Mutating a minibinder against an HU family DNA-binding protein

The target is an HU family DNA-binding protein from Actinomycetota.

Target sequence: MATKAELISSVADKADADKKTTEAVLAAFFDHTAESVKSGEKVAWPGFGTFSMGERAPRTGRNPQTGEPLKIGKSRSLKLATSAPMKEWLLGSKKSR

Starting binder sequence: SKKALIITLDANDEDFDEFMKMFLDAMQPLFAVFIEISADGGEDVDEDLRNMLSEAFDFFLDEMEALKKLAKEQGKSLTIEEED

Predicted complex (target, then binder):
Amino acid sequence: MATKAELISSVADKADADKKTTEAVLAAFFDHTAESVKSGEKVAWPGFGTFSMGERAPRTGRNPQTGEPLKIGKSRSLKLATSAPMKEWLLGSKKSR
Amino acid sequence: SKKALIITLDANDEDFDEFMKMFLDAMQPLFAVFIEISADGGEDVDEDLRNMLSEAFDFFLDEMEALKKLAKEQGKSLTIEEED
């Protein structure tokens, strides 16, 4: 099982790039992506996919043990919709059947 | 199928930032391999890049399973789903 550091190092070697710089750039990109989607923007990278975020309002449910009303707090979702080419590559690597 | 693969992380508002950061951190190697594929011309992906992509996706999936276990151990609400 390859670690995150080993995987990124392999990419840096393939690109003939500095490993520390490669790690820093990737971290900066995903930090920016997080801030962007939290602000309501979508982050689209052609050929890879689109990151977006949604919210669900607070609601009331029931405590299954007591039956009493239970507030269910606000929830959020992060979505990555991969491009069709990326999906085909990923599902191919995952396909065992 | 030409439809996108959708991966969704849902969490309570209190826990979302922590889980989102862990989710995106796990995605870094996958995106890095994609960037190298794009820089190398994009259409003629060699076997080495294909294997790197497969390894990066396996890493992502393993990290998602670990994240689900962590959330369960803490009694927190976390859902991670993929759709075709």
């Amino acid at each position: 099982m390859a670690t995150k550091a080993e995987l990124i190092s392999s990419v840096a070697d393939k690109a003939d790039a500095d490993k520390k710089t490669t790690e820093a750039v990737l971290a900066a990109f995903f930090d920016h992506t997080a801030e962007s989607v939290k602000s309501g923007e979508k982050v689209a990278w052609p050929g890879f996919g689109t990151f977006s975020m949604g919210e669900r309002a607070p609601r009331t449910g029931r405590n299954p043990q007591t039956g009493e009303p239970l507030k269910i707090g606000k929830s959020r979702s992060l979505k990555l919709a991969t491009s069709a080419p990326m999906k085909e590559w990923l599902l191919g690597s995952k396909k065992s059947r | 199928s030409k439809k996108a693969l959708i991966i969704t992380l849902d969490a309570n508002d209190e826990d979302f930032d922590e889980f989102m950061k862990m989710f995106l951190d796990a995605m870094q190697p996958l995106f890095a391999v994609f960037i190298e594929i794009s820089a190398d011309g994009g259409e003629d992906v060699d076997e080495d890049l294909r294997n790197m992509l497969s390894e990066a996706f396996d890493f992502f999936l393993d990290e998602m399973e670990a994240l689900k276990k962590l959330a369960k151990e803490q009694g927190k609400s976390l859902t991670i789903e993929e759709e075709d």

Every structure and binding outcome here comes from computation rather than experiment.

The first variant carries S1G and L24I. The binder's Ser1 has no stable contact, while Leu24, in its first helix, rests against target Phe30, Ala34, Phe51 and Leu78. Should the binder carry both mutations, its affinity is predicted to fall. Gly1 only grazes target Ala84, and Ile24 keeps just Phe30. Isoleucine branches closer to the backbone and may fit this hydrophobic patch less well, though neither mutation is tested alone. The starting design remains the baseline.

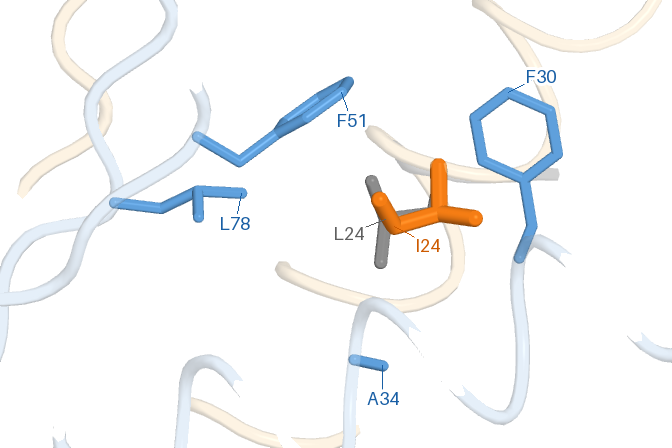
L24I beside target Phe30, Ala34, Phe51 and Leu78, with the old side chain gray, the new one orange and the target's residues blue. Each close-up shows one of several predicted models, with close polar atoms joined by dashes; only those that persist from model to model count as bonds in the text.

V45P changes a binder loop residue that leans on target Trp89. Its predicted effect on binding, judged against the baseline, is an improvement. Pro45 touches Trp89 only lightly, so the local contacts do not explain the gain. Proline restricts the backbone and may steady the loop ahead of the second helix. This variant becomes the baseline.

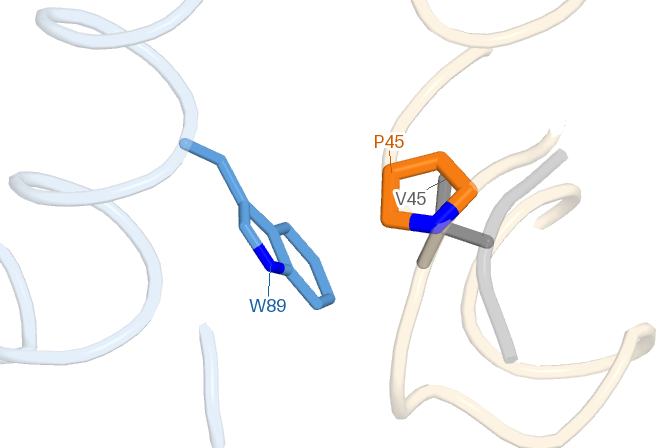
V45P beside target Trp89.

E47W replaces a glutamate in the binder's second helix that has no lasting contact with the target. The variant probably binds far worse, and modelling finds no reliable placement for it. No lost contact accounts for this, but a bulky aromatic ring may crowd its surroundings or disturb the start of the helix. The baseline is unchanged.

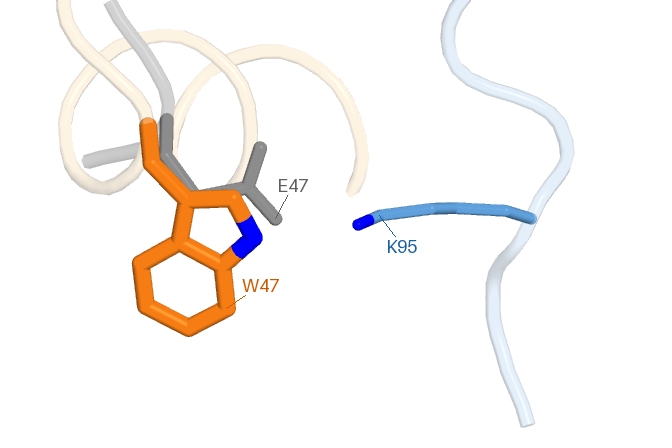
E47W overlaid on the earlier design's pose, with target Lys95.

L30R and E82P come together. The binder's Leu30, in the first helix, meets target Leu90, and its Glu82, in the second strand, forms a salt bridge with target Lys87. With this pair, affinity is expected to fall sharply, and the binder's position becomes uncertain. Either mutation could be responsible: arginine brings charge to a hydrophobic contact, while proline removes the acid and suits a strand poorly. Neither is kept.

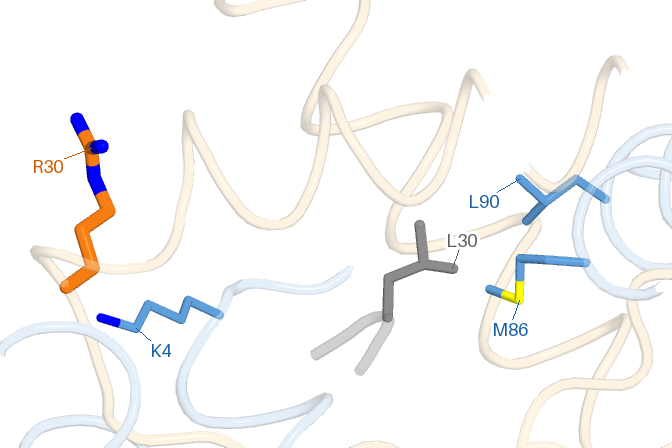
L30R overlaid on the earlier design's pose, with target Lys4, Met86 and Leu90.

K76R alters a binder loop lysine that brushes target Ile72 and Ser75. The computed effect on binding is about neutral. Arg76 lies against target Ser75 and hydrogen bonds to it and to the backbone of Gly73. Such bonds at the edge of an interface may do little more than replace bonds to water. The baseline keeps lysine.

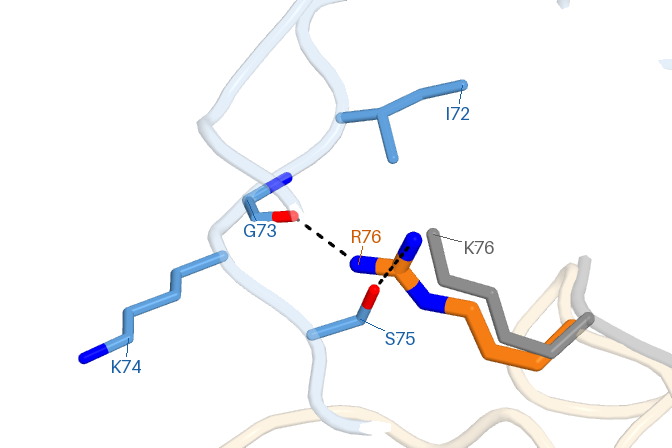
K76R beside target Ile72, Gly73, Lys74 and Ser75.

Q28T shortens a residue in the binder's first helix that hydrogen bonds to target Lys4 and also contacts Leu26 and Phe30. This variant is predicted to bind worse. Thr28 still meets all of these and adds target Ile8, but the hydrogen bond is gone. Glutamine's polar reach probably matters, and threonine is also less favorable in a helix. Gln28 stays.

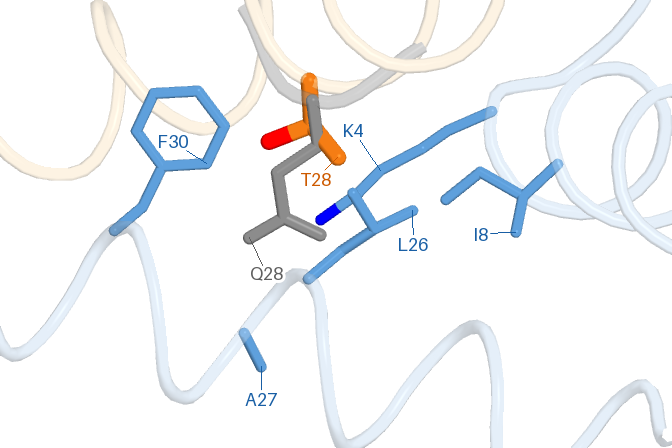
Q28T beside target Lys4, Ile8, Leu26 and Phe30.

F31M and E36I both fall in the binder's first helix. Phe31 sits among target Phe29, Phe30, Trp45 and Phe48, and Glu36 lies against target Lys14 and Ala15. Should the binder carry both, its predicted affinity holds roughly steady. Met31 retains the aromatic partners and adds target Leu26, while Ile36 trades Lys14 for Val11. Flexible methionine seems able to fill the aromatic pocket, although a gain at one position could mask a loss at the other. The pair is not adopted.

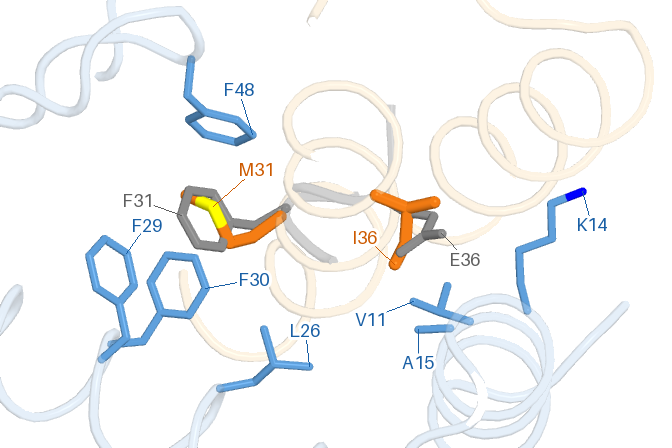
F31M and E36I beside target Val11, Lys14, Ala15, Leu26, Phe29, Phe30 and Phe48.

E55P puts proline into the binder's second helix, where Glu55 just reaches target Leu7. Against the baseline, the modelled effect on binding is close to neutral. Pro55 makes the same faint contact, and other contacts shift in both directions. Proline often disrupts a helix, and the contacts do not explain why it is tolerated here. The baseline stands.

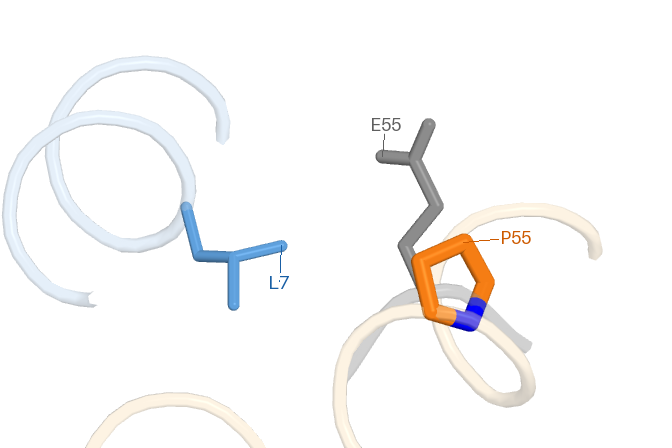
E55P beside target Leu7.

S54A removes a hydroxyl from the binder's second helix, where Ser54 touches target Ser93 and hydrogen bonds to its backbone. The variant probably binds about equally well. Ala54 loses the bond and only skims Ser93. Either that bond is worth little or alanine's preference for helices makes up for it. The mutation is not carried forward.

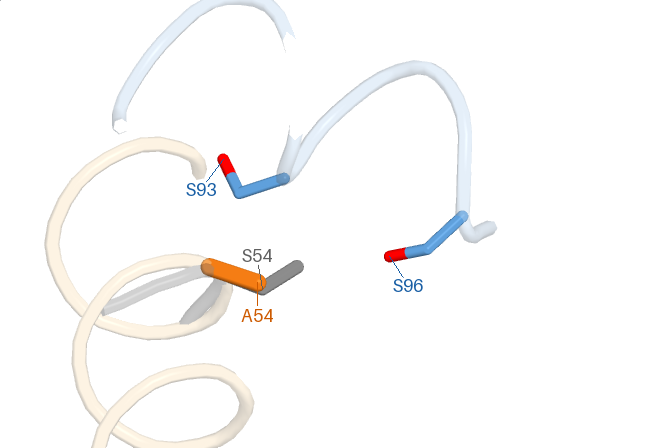
S54A beside target Ser93 and Ser96.

F23E replaces a ring in the binder's first helix that rests on target strand residues Leu78 and Leu80. With glutamate here, affinity is predicted to drop steeply, and no dependable bound arrangement emerges. The likely cause is that an acid must give up water to sit against leucines, with no opposite charge to compensate. Phe23 is retained.

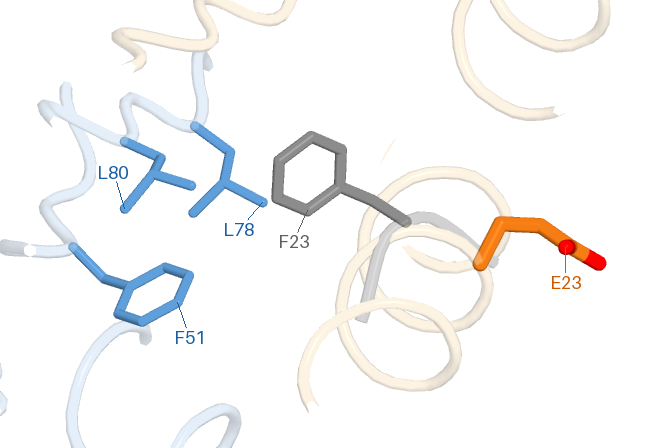
F23E overlaid on the earlier design's pose, with target Phe51, Leu78 and Leu80.

L30D changes only the binder's Leu30, the partner of target Leu90. Its predicted effect on binding is a large reduction, with no trustworthy model of the complex. Aspartate is short, charged and a poor match for leucine. Together with the earlier arginine variant, which had another mutation too, this suggests that the site needs a hydrophobic side chain. The baseline is unchanged.

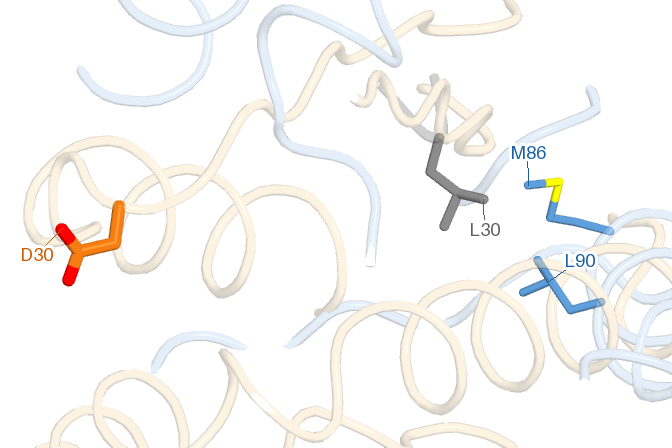
L30D overlaid on the earlier design's pose, with target Met86 and Leu90.

K2S and E43G alter separate binder loops. Lys2 has no persistent contact, and Glu43 grazes target Trp89. The variant is expected to bind better. Ser2 hydrogen bonds through its backbone to target Lys87, while Gly43 remains in slight contact with Trp89. Removing a positive charge near Lys87 may help, as may glycine's freedom to turn, but their contributions cannot be separated. Both join V45P in the new baseline.

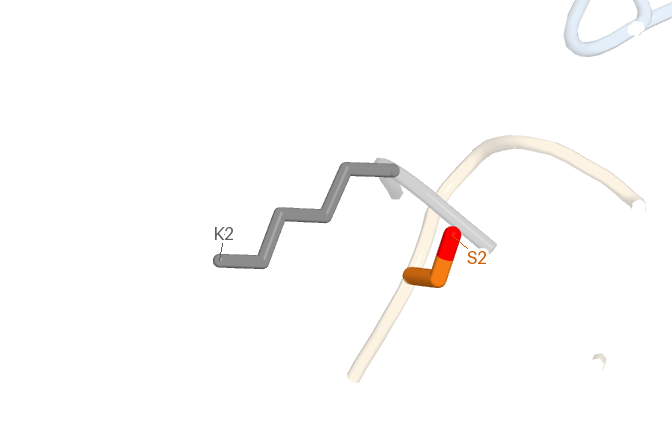
K2S, with the earlier binder overlaid on the variant's pose and no target residue near enough to draw.

F59N replaces a phenylalanine in the binder's second helix that covers target Thr3, Lys4 and Leu7. Should the binder carry it, predicted affinity falls a long way. Asn59 keeps Leu7 and hydrogen bonds to the backbone of target Ala2, but loses Thr3 and Lys4. The new polar bond apparently cannot replace the broad surface buried by the ring. Phe59 stays.

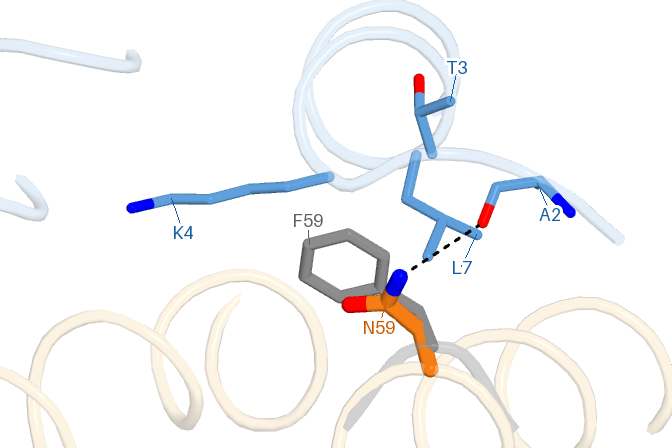
F59N beside target Ala2, Thr3, Lys4 and Leu7.

M27A trims a side chain in the binder's first helix that reaches target Phe30, Phe48, Phe51 and Leu80. Judged against the baseline, the computed effect on binding is a reduction. Ala27 retains only a glancing contact with Phe30. A methyl group probably leaves a gap in the hydrophobic pocket that methionine filled. The mutation is dropped.

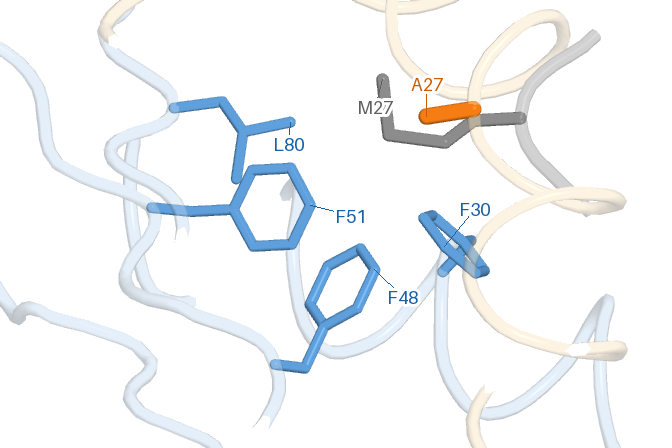
M27A beside target Phe30, Phe48, Phe51 and Leu80.

L5T sits just before the binder's first strand. Leu5 hydrogen bonds through its backbone to target Thr82 and nestles against Thr82 and Lys87. This variant probably binds much worse. Thr5 preserves the hydrogen bonds and the Lys87 contact but no longer fits snugly against Thr82, and the binder's Ala4 loses target Ala81. Leucine's nonpolar bulk seems to matter even where the backbone pairing survives. The baseline keeps Leu5.

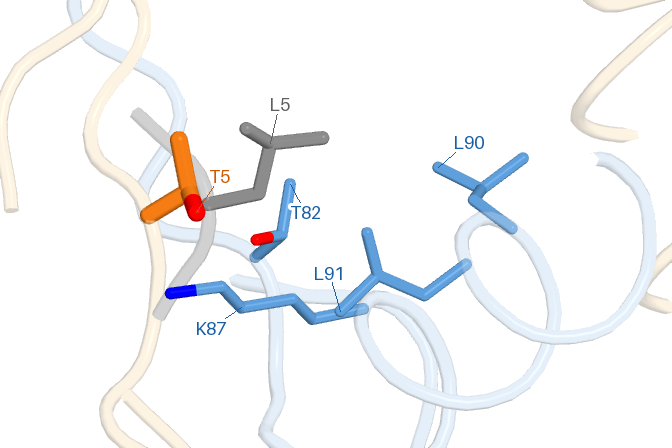
L5T beside target Thr82, Lys87, Leu90 and Leu91.

I7V and F34Y are applied together. The binder's Ile7, in the first strand, pairs backbones with target Leu80, and its Phe34, in the first helix, contacts target Trp45, Gly47, Phe48 and Met86. With both mutations, affinity is expected to fall greatly. Val7 pairs with target Leu78 instead, while Tyr34 keeps its neighbors and hydrogen bonds to the backbone of target Pro46. A shifted strand or a hydroxyl in a hydrophobic pocket could each explain the loss. Neither mutation is kept.

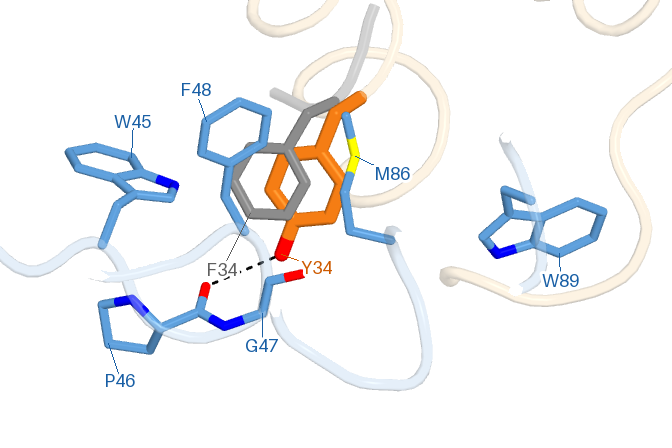
F34Y beside target Trp45, Pro46, Gly47, Phe48, Met86 and Trp89.

L9I swaps isomers in the binder's first strand, where Leu9 pairs backbones with target Leu78. The predicted effect on binding is a large reduction. Ile9 keeps the pairing and even adds close contact with Leu78, but the binder's Asp10 loses target Ser77, and its Asp17 loses a salt bridge to target Arg76. The altered branching may displace neighboring residues, though the local contacts alone do not explain so large a loss. Leu9 stays.

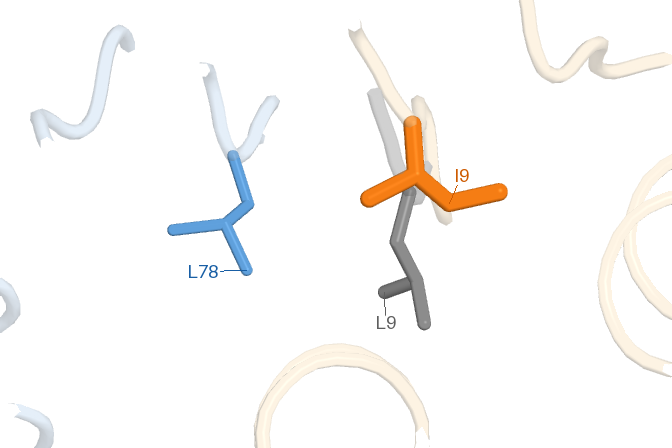
L9I beside target Leu78.

D25N neutralizes an aspartate in the binder's first helix that lightly touches target Lys4. The variant is predicted to bind worse. Asn25 makes the same slight contact, so the likely loss is attraction between opposite charges, which can act without close contact. The baseline keeps Asp25.

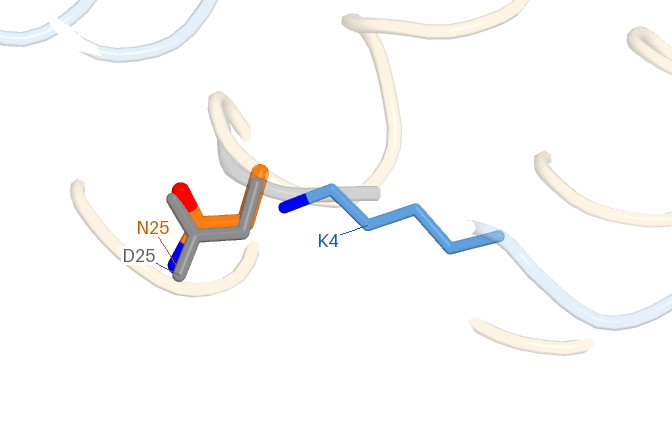
D25N beside target Lys4.

The best design overall carries K2S, E43G and V45P, all in loops, and is predicted to bind far better than the starting design.

Final binder sequence: SSKALIITLDANDEDFDEFMKMFLDAMQPLFAVFIEISADGGGDPDEDLRNMLSEAFDFFLDEMEALKKLAKEQGKSLTIEEED

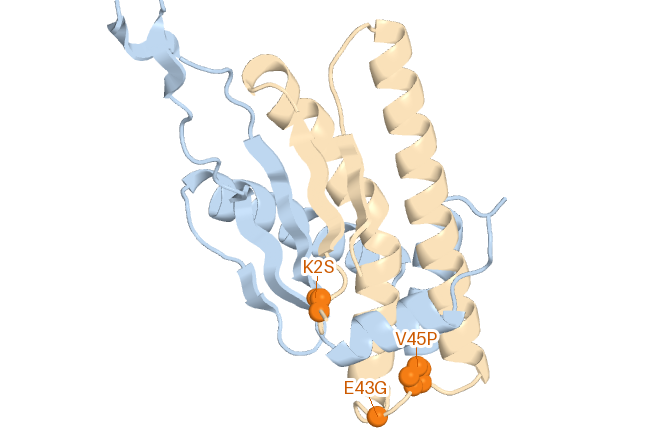
The final complex, with the target pale blue, the binder pale orange and the side chains that differ from the start as orange spheres.

The predictions favor a binder that pairs its backbone with the target's Arg76, Leu78, Leu80 and Thr82, using binder positions 11, 9, 7 and 5. Leucine is preferred at 5 and 9, where even modest substitutions are costly.

They also favor sizeable hydrophobic side chains along the binder's helices. Phe23 covers target Leu78, Leu24 and Met27 fill the surface around target Phe30 and Phe51, Leu30 meets target Leu90, and Phe59 covers the target's N-terminal end. Binder Phe31 and Phe34 face target Trp45 and Phe48, with methionine apparently acceptable at 31. Near target Lys4, the preferred binder residues are glutamine at 28 and an acid at 25.

The changes to avoid, on these predictions, are charge at binder positions 23 and 30, small side chains at 27 and 59, and tryptophan at 47. Extra hydrogen bonds do not by themselves promise tighter binding. The modelled gains come from leaving the hydrophobic core intact and adjusting the binder's loops, with proline at 45 and the combination of serine at 2 and glycine at 43.